# Substitutions in a minibinder against a B30.2/SPRY domain

The target is a B30.2/SPRY domain-containing protein from Otophysi, and the binder is a helical miniprotein of 68 residues. All structures here are modeled, so every effect on binding is a prediction rather than a measurement.

Target sequence: MINLSITTPIQGMWRLYKESISSLISHLSEENRKVTHVRENQLYPDHPDRFNVCRQVLCRESVCGRCYWEIEWSGYVCISVSYTSISRKGRDVECEFGRNDQSWSLFCSSSGYSFRHNNKHTILSVKPISSSRRIGVFVDHSAGTLSFYSVSDTMSLIHTVQTAFTQPLYPGFAVYYGSSVKLC

Starting design: MKELLSAIANAIAQSPASRREKKRMLRRIVESLNPEEVSILYRAVLAAGDQELYTILVNVMMSDRPDE

The predicted pose of the binder on its target:
Amino acid sequence: MINLSITTPIQGMWRLYKESISSLISHLSEENRKVTHVRENQLYPDHPDRFNVCRQVLCRESVCGRCYWEIEWSGYVCISVSYTSISRKGRDVECEFGRNDQSWSLFCSSSGYSFRHNNKHTILSVKPISSSRRIGVFVDHSAGTLSFYSVSDTMSLIHTVQTAFTQPLYPGFAVYYGSSVKLC
Amino acid sequence: MKELLSAIANAIAQSPASRREKKRMLRRIVESLNPEEVSILYRAVLAAGDQELYTILVNVMMSDRPDE
């Protein structure tokens, strides 16, 4: 366990931001802590913060300082952090987590991980542990550090990024058909 | 189905087609497949070892763009 004296995901403060969820991503459950993709479009009212065609959602709360949280996932998902200024409308790279300068994203599958930022992809050599569907995310905002870990009975580093963060960061997620993420 | 999708993945990877054309091909294929078949395609593309094709497939799976 990384020592995060500032914020822990166990405190349960973090909720998926209902107004940001795409109508193409289906179902929020467990008090807005889990998103699951189902086949049928949802009839969410339009909202300026809603992703309209990108199958994505943001958390309501930003991370600050030094923060660590964990995500349970299944299927094919992106586990991301983003500035809230990311574009919400349209179907282009400016909306998609990891494909613009507003966001950083880890793609997770049972066969591998890849990282993307600014539309540049890095296929990662670390392989998923078949028994683990939990990712730990660490941010140190002032130091410009973003790290991803595979969490089981131990923690293994997947990838770390060093960059300058100029705005508050919000956790965000994309889910493929039949896939899900849950804030832990 | 695995043999067919593996053959398709390898053929696209080795094709002289442009990146944009490969993207259009993969988008059409993914749209025609159910999620289990897409998982088979994903593993086939990963096994093919072509980083460009992998990147295109992940982008198509996770986010849809009309044009690039």
């Amino acid at each position: 366990m990384i020592n995060l004296s500032i914020t822990t995901p166990i405190q349960g403060m973090w909720r998926l931001y209902k107004e940001s969820i795409s109508s193409l991503i289906s179902h929020l459950s467990e008090e807005n802590r889990k998103v699951t993709h189902v086949r049928e479009n949802q009839l969410y009212p339009d909202h300026p913060d809603r992703f309209n065609v990108c199958r994505q959602v943001l958390c309501r709360e930003s991370v600050c300082g030094r923060c660590y949280w964990e995500i349970e996932w299944s299927g094919y998902v992106c586990i991301s952090v983003s500035y809230t200024s990311i574009s919400r409308k349209g179907r282009d790279v400016e909306c998609e987590f990891g494909r613009n300068d507003q966001s950083w994203s880890l793609f997770c599958s049972s066969s591998g991980y890849s990282f993307r930022h600014n539309n540049k992809h890095t296929i990662l050599s670390v392989k998923p542990i078949s028994s683990s569907r939990r990712i730990g995310v660490f941010v140190d905002h002032s130091a410009g550090t973003l790290s991803f870990y595979s969490v089981s009975d131990t923690m293994s580093l997947i990838h770390t990024v060093q960059t300058a963060f100029t705005q508050p960061l919000y956790p965000g997620f994309a889910v493929y058909y039949g896939s899900s993420v849950k804030l832990c | 189905m695995k043999e067919l999708l593996s053959a398709i993945a390898n053929a696209i990877a080795q094709s002289p087609a442009s990146r944009r054309e490969k993207k259009r091909m993969l988008r059409r294929i993914v749209e025609s497949l159910n999620p289990e078949e897409v998982s088979i395609l994903y593993r086939a593309v990963l096994a093919a070892g072509d980083q460009e094709l992998y990147t295109i497939l992940v982008n198509v799976m996770m986010s849809d763009r009309p044009d690039e």

The starting design lays helices 3 and 4 across the target's strands and adjoining loops. From helix 3, S39 and Y42 meet target Y76, and L46 rests on target S111. From helix 4, Q51, Y54, T55 and V58 cover the area around target H121 and I123, while M62 sits among target Y76, C78, F107, A174 and Y176. The tail reaches target D92 and E96.

Substitutions are always in the binder. Each mutant is built on and compared with the incumbent, the best design so far.

## 1. S39M + M61Y + S63Y

S39M + M61Y + S63Y is predicted to diminish binding sharply. In the incumbent, S39 hydrogen-bonds to target Y76, M61 lies against target Y76 and Y176, and S63 touches target E96. All three replacements are bulkier and may crowd the interface, but the mutant has no reliable pose in which to check this.

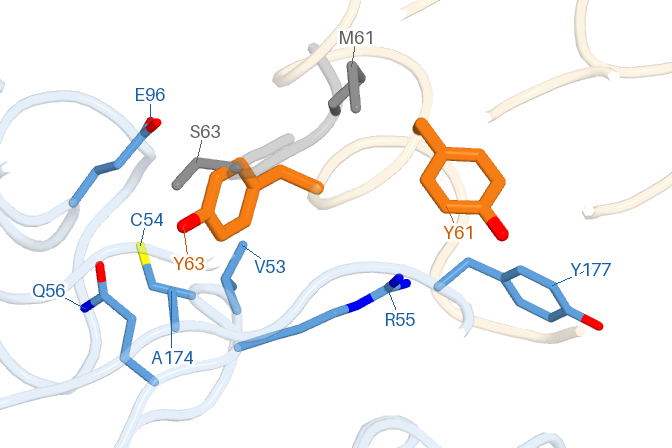
S63Y and M61Y near target R55, E96 and Y177, with old side chains gray, new ones orange and target residues blue. Only one of the repeated predictions is pictured each time, with dashes for its possible hydrogen bonds; the text follows the consensus of the predictions, so the two can differ.

## 2. R43V

R43V alone is predicted to diminish binding greatly, leaving the binder's placement uncertain. R43 only grazes target S111, so its contacts do not explain the loss. Valine's branched side chain is less suited to a helix and might unsettle helix 3.

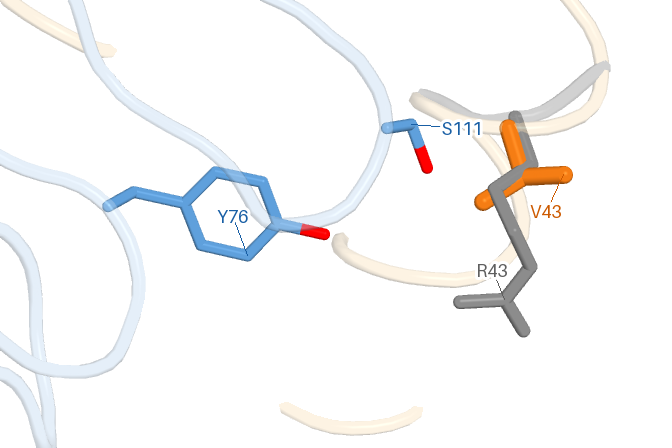
R43V, laid onto the earlier design's pose, with target Y76 and S111.

## 3. M61G + M62L + E68D

A steep drop in predicted binding follows M61G + M62L + E68D, and no dependable pose emerges. Glycine removes the side chain that covers target Y76 and Y176. Leucine may fit less well than flexible M62 between target C78, F107 and A174. E68 has no lasting contact, which makes the methionines the likelier causes, though neither is tested alone.

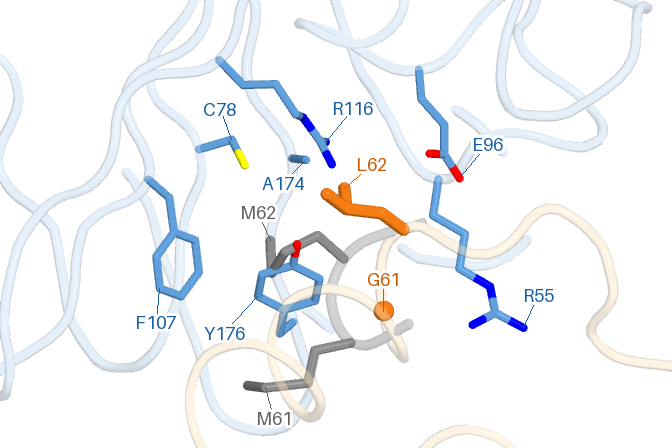
M62L and M61G among target R55, C78, F107, A174 and Y176.

## 4. L46Y

L46Y is predicted to boost binding, and the mutant becomes the incumbent. Leucine merely rests on target S111. Tyrosine extends the packing to target G112 and forms hydrogen bonds with the target's S111 backbone and K127. A broad ring with a polar tip seems well matched to this stretch, where backbone groups are available as partners.

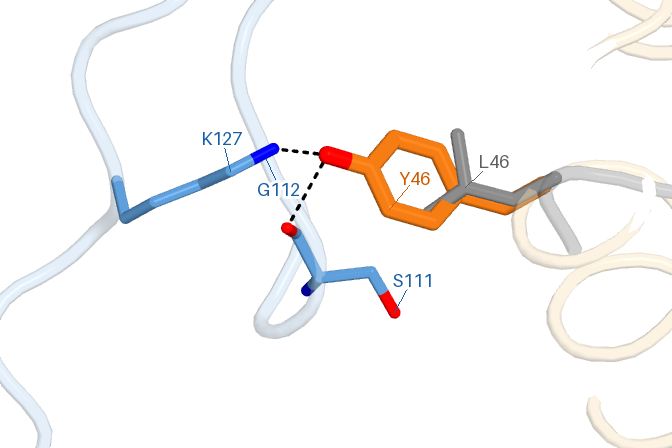
L46Y beside target S111, G112 and K127.

## 5. I29T + Q51E

With I29T + Q51E, the model again predicts a boost in binding, and both are carried forward. Position 29, in helix 2, makes no persistent target contact as either residue, and E51 lies against target I123 just as Q51 does. Farther away, binder D64 gains packing on target C54 and a hydrogen bond to the backbone of target R55. The substituted residues' own contacts do not account for the gain.

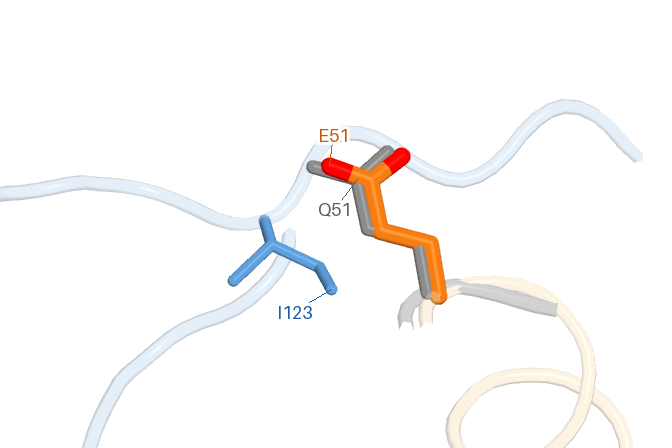
Q51E next to target I123.

## 6. E3S + Y42D + T55S

E3S + Y42D + T55S is predicted to boost binding and supplies the new incumbent. Y42 spans target Y76, F107 and S109. The smaller D42 gives up F107, keeps the Y76 contact and the hydrogen bond to S109, and adds one to target S111. A carboxylate plausibly suits these serine hydroxyls. Position 3 stays off the interface, and S55 touches target H121 as T55 does.

Elsewhere, binder K23 gains a salt bridge to target D92, although binder R19 nears the like-charged target R99. Binder P35 leaves target Y177, and binder S39 now holds target Y76 only through a backbone hydrogen bond. No single substitution can take the credit.

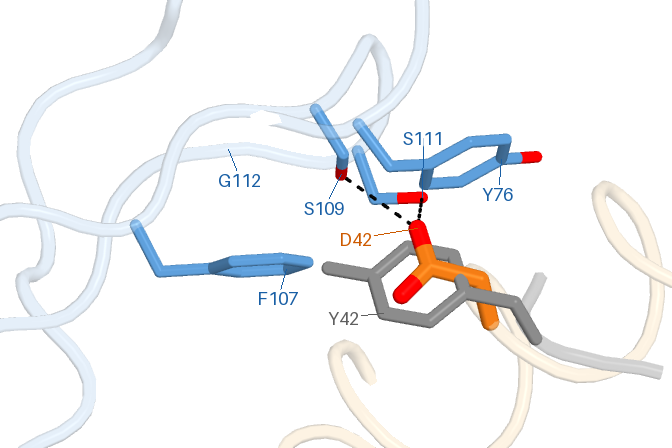
Y42D with target Y76, F107, S109 and S111.

## 7. Y46V + E51L + V58M

Y46V + E51L + V58M is predicted to diminish binding severely, with no trustworthy pose. In the current incumbent, Y46 covers target S111, G112, Y113 and I123 and hydrogen-bonds to the backbone of target Y113 and L124. E51 bonds to the backbone of target I123. Valine and leucine side chains cannot supply such bonds, and methionine may overfill the space V58 occupies against target F107 and H121.

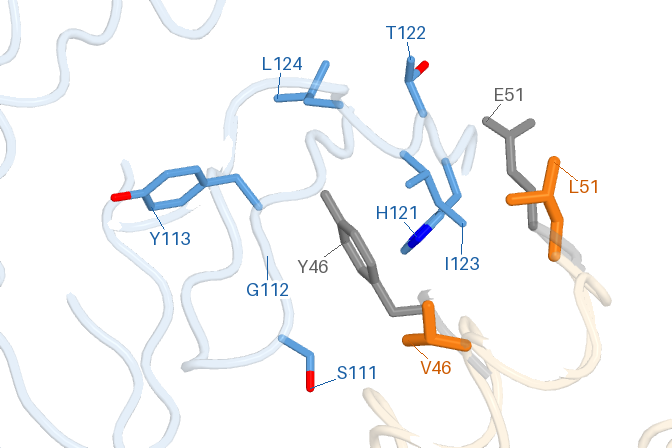
Y46V and E51L along target S111, Y113, T122, I123 and L124.

## 8. M61H + E68F

Predicted binding falls heavily with M61H + E68F, and the model cannot place the binder with confidence. E68 only brushes target R91 and V93, whereas M61 lies on target Y76 and Y176 and makes a backbone hydrogen bond to target R55. Tyrosine, glycine and histidine at 61 all appear in poorly performing mutants. That suggests a need for a flexible, nonpolar chain, though each comes with other substitutions.

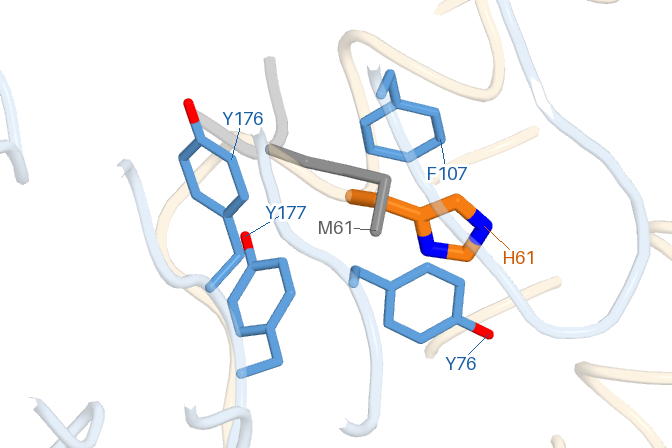
M61H near target Y76, F107, Y176 and Y177.

## 9. E51L

On its own, E51L is predicted to diminish binding strongly. Glutamate lies along target T122 and I123 and bonds to the I123 backbone, while leucine scarcely reaches I123. Binder Y46 also loses its hold on target Y113, and binder R43 loses its backbone hydrogen bond to target S111. E51 thus appears to steady the neighboring contacts. This substitution could by itself explain the drop in mutant 7.

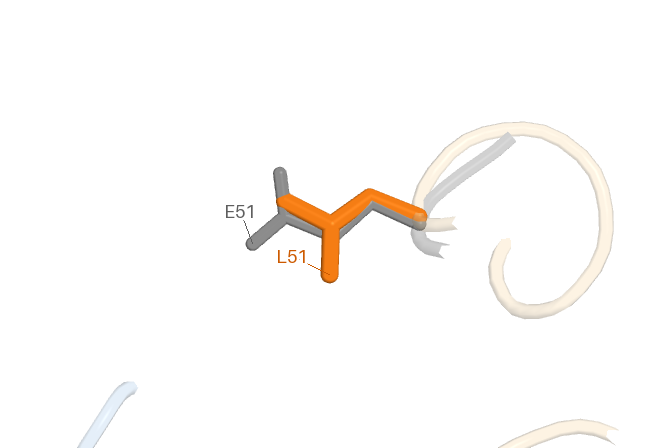
E51L, with the old binder laid onto the new pose and no target residue near enough to draw.

## 10. D42L

The single substitution D42L is expected to diminish binding greatly. Leucine packs against target Y76 and F107 but forfeits the hydrogen bonds to target S109 and S111. Binder R43 and Y46 both lose their contacts with target S111, and new packing of binder D64 on target R55 does not compensate. Tyrosine and aspartate at 42 both bond to S109, so polar anchoring probably matters more here than hydrophobic cover.

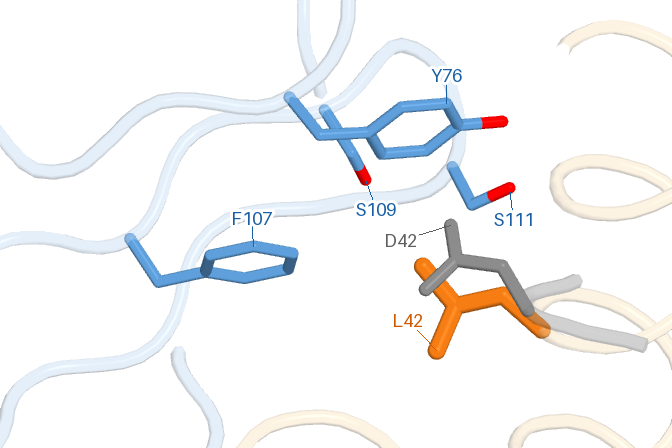
D42L among target Y76, F107, S109 and S111.

## 11. R43Q + E51L

R43Q + E51L is predicted to diminish binding by a wide margin. Q43 only skims target S110 and S111, without the backbone hydrogen bond of R43. L51 rests on target I123 but makes no hydrogen bond. Binder M62 gains target Y76, while binder Y46 and Y54 lose target Y113 and S114, respectively. Since E51L alone is already costly, the effect of R43Q remains unclear.

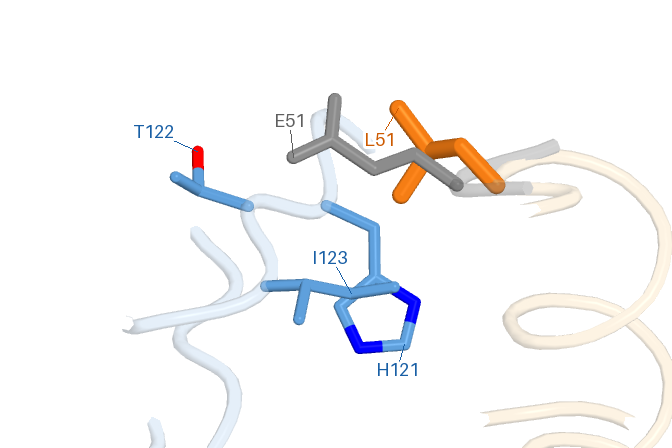
E51L with target H121, T122 and I123.

## 12. K23F + Y54E

K23F + Y54E brings a large predicted loss of binding and no well-defined pose. Phenylalanine cannot keep the salt bridge from K23 to target D92, although it removes a positive charge near target R99. Glutamate puts a charge where the Y54 ring covers target F107, S114 and I123, a largely nonpolar patch. Either change could be responsible.

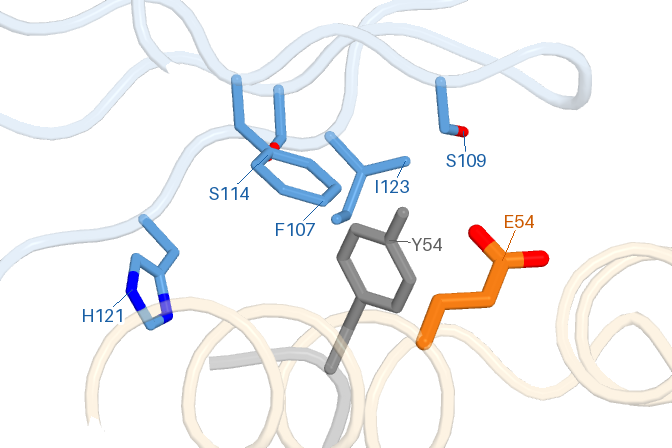
Y54E facing target F107, S114, H121 and I123.

## 13. Y46L + N59D

Y46L + N59D is predicted to diminish binding. L46 still touches target S111 and I123 but loses target G112 and Y113 and the hydrogen bonds to the target backbone. N59 hydrogen-bonds to target R116, whereas D59 forms salt bridges with target R99 and R116, close to the like-charged target E96. Binder S39 and R43 also lose their backbone hydrogen bonds. Y46L is the likelier cause, since it reverses the gain of mutant 4.

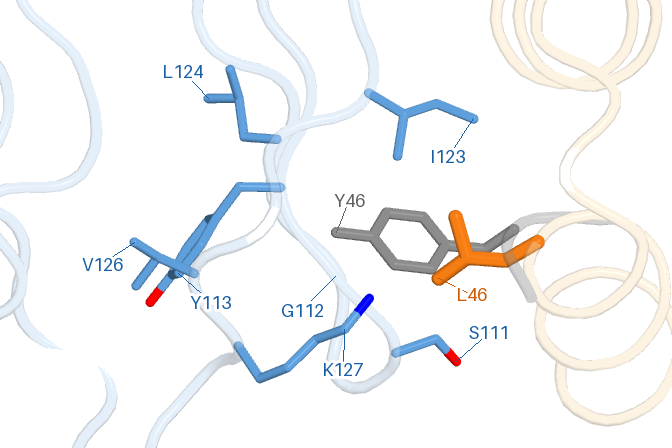
Y46L beside target S111, G112, Y113, I123 and L124.

## 14. E51T + S55A + S63I

For E51T + S55A + S63I, the prediction is diminished binding. The shorter T51 touches target H121 in place of T122 and I123, losing the bond to the backbone, and binder Y46 again leaves target Y113. A55 keeps its contact with target H121. I63 rests against target D92 and E96 but cannot hydrogen-bond to them as S63 does. The missing polar contacts at 51 and 63 may both contribute.

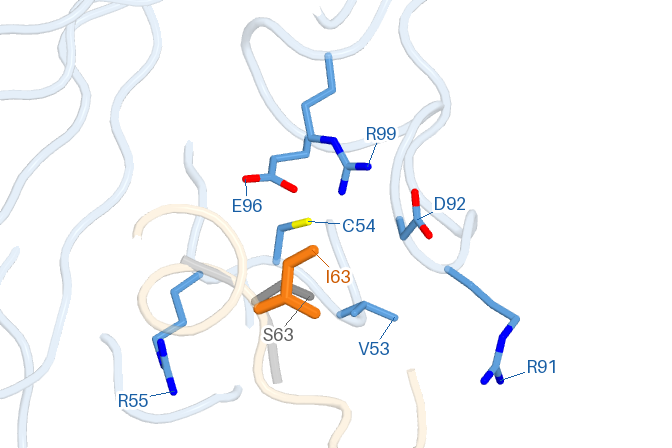
S63I near target R55, D92, E96 and R99.

## 15. N59D + R65K

N59D + R65K is predicted to leave binding about the same, so the incumbent stays. D59 again pairs with target R99 and R116 while approaching target E96. R65 has a salt bridge to target D92, a hydrogen bond to the target G90 backbone and packing on target V53. K65 gives these up, bonding instead to the target R91 backbone and lying against R91 and D92. The changes may offset each other, or each may matter little.

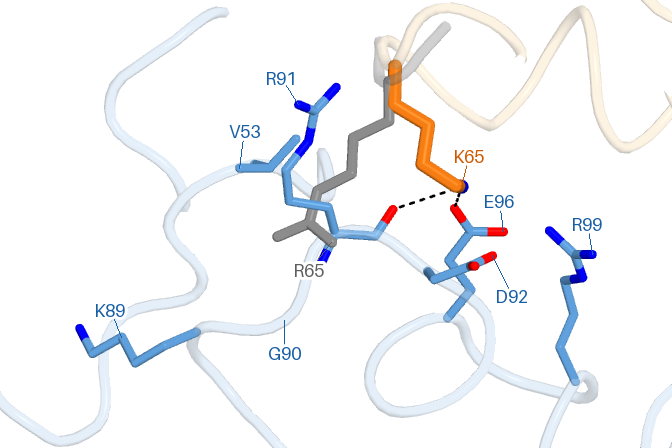
R65K among target V53, G90, R91 and D92.

## 16. E51K + S55Y

E51K + S55Y is predicted to diminish binding sharply. Y55 reaches beyond target H121 to pack on target R116 and hydrogen-bond to target N119. K51 keeps only packing on target I123, without the backbone bond. Binder K23 loses its salt bridge to target D92, and binder D42 and S39 lose hydrogen bonds to target S109 and Y76. The charge reversal, the bulky ring or both may shift the binder, outweighing the new local contacts.

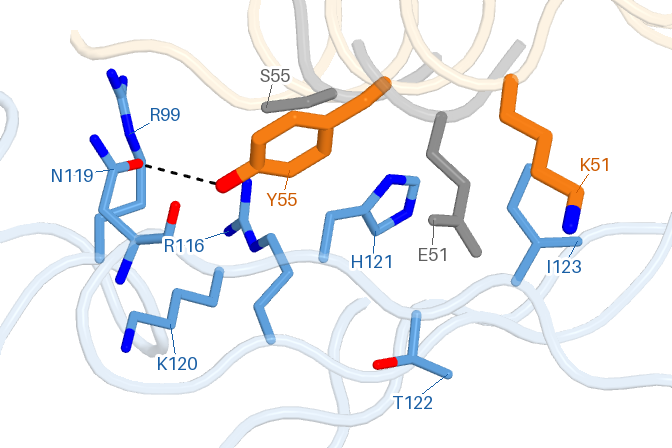
S55Y and E51K with target R116, N119, H121 and I123.

## What this target wants

The best design is mutant 6, which carries E3S + I29T + Y42D + L46Y + Q51E + T55S. Its interface is modeled with confidence, and it is predicted to bind far better than the start.

Final design: MKSLLSAIANAIAQSPASRREKKRMLRRTVESLNPEEVSILDRAVYAAGDEELYSILVNVMMSDRPDE

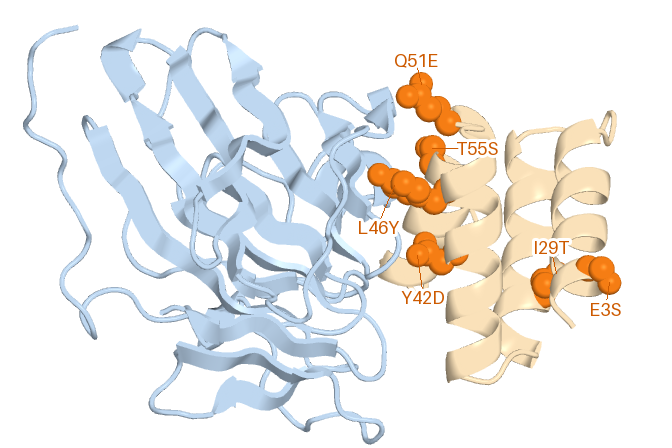
The final complex, with the target pale blue, the binder pale orange and side chains that differ from the start as orange spheres.

The predictions favor a nonpolar center held in place by hydrogen bonds. Single substitutions give the clearest evidence at three binder positions: tyrosine at 46 along target S111 to Y113, aspartate at 42 for target S109 and S111, and glutamate at 51 for the target I123 backbone. Leucine does worse at each. R43 is also worth keeping, though the reason is uncertain.

With less direct support, the predictions favor aromatic Y54 and compact V58 over target F107, flexible methionines at 61 and 62 near target Y176 and A174, and a small residue at 55. Around the edge, binder K23, S63 and R65 offer polar partners to target D92, and binder 59 and 65 tolerate aspartate and lysine together. The changes to avoid are trading polar anchors for aliphatic side chains and, more tentatively, adding charge at 54 or bulk at 55 and 61.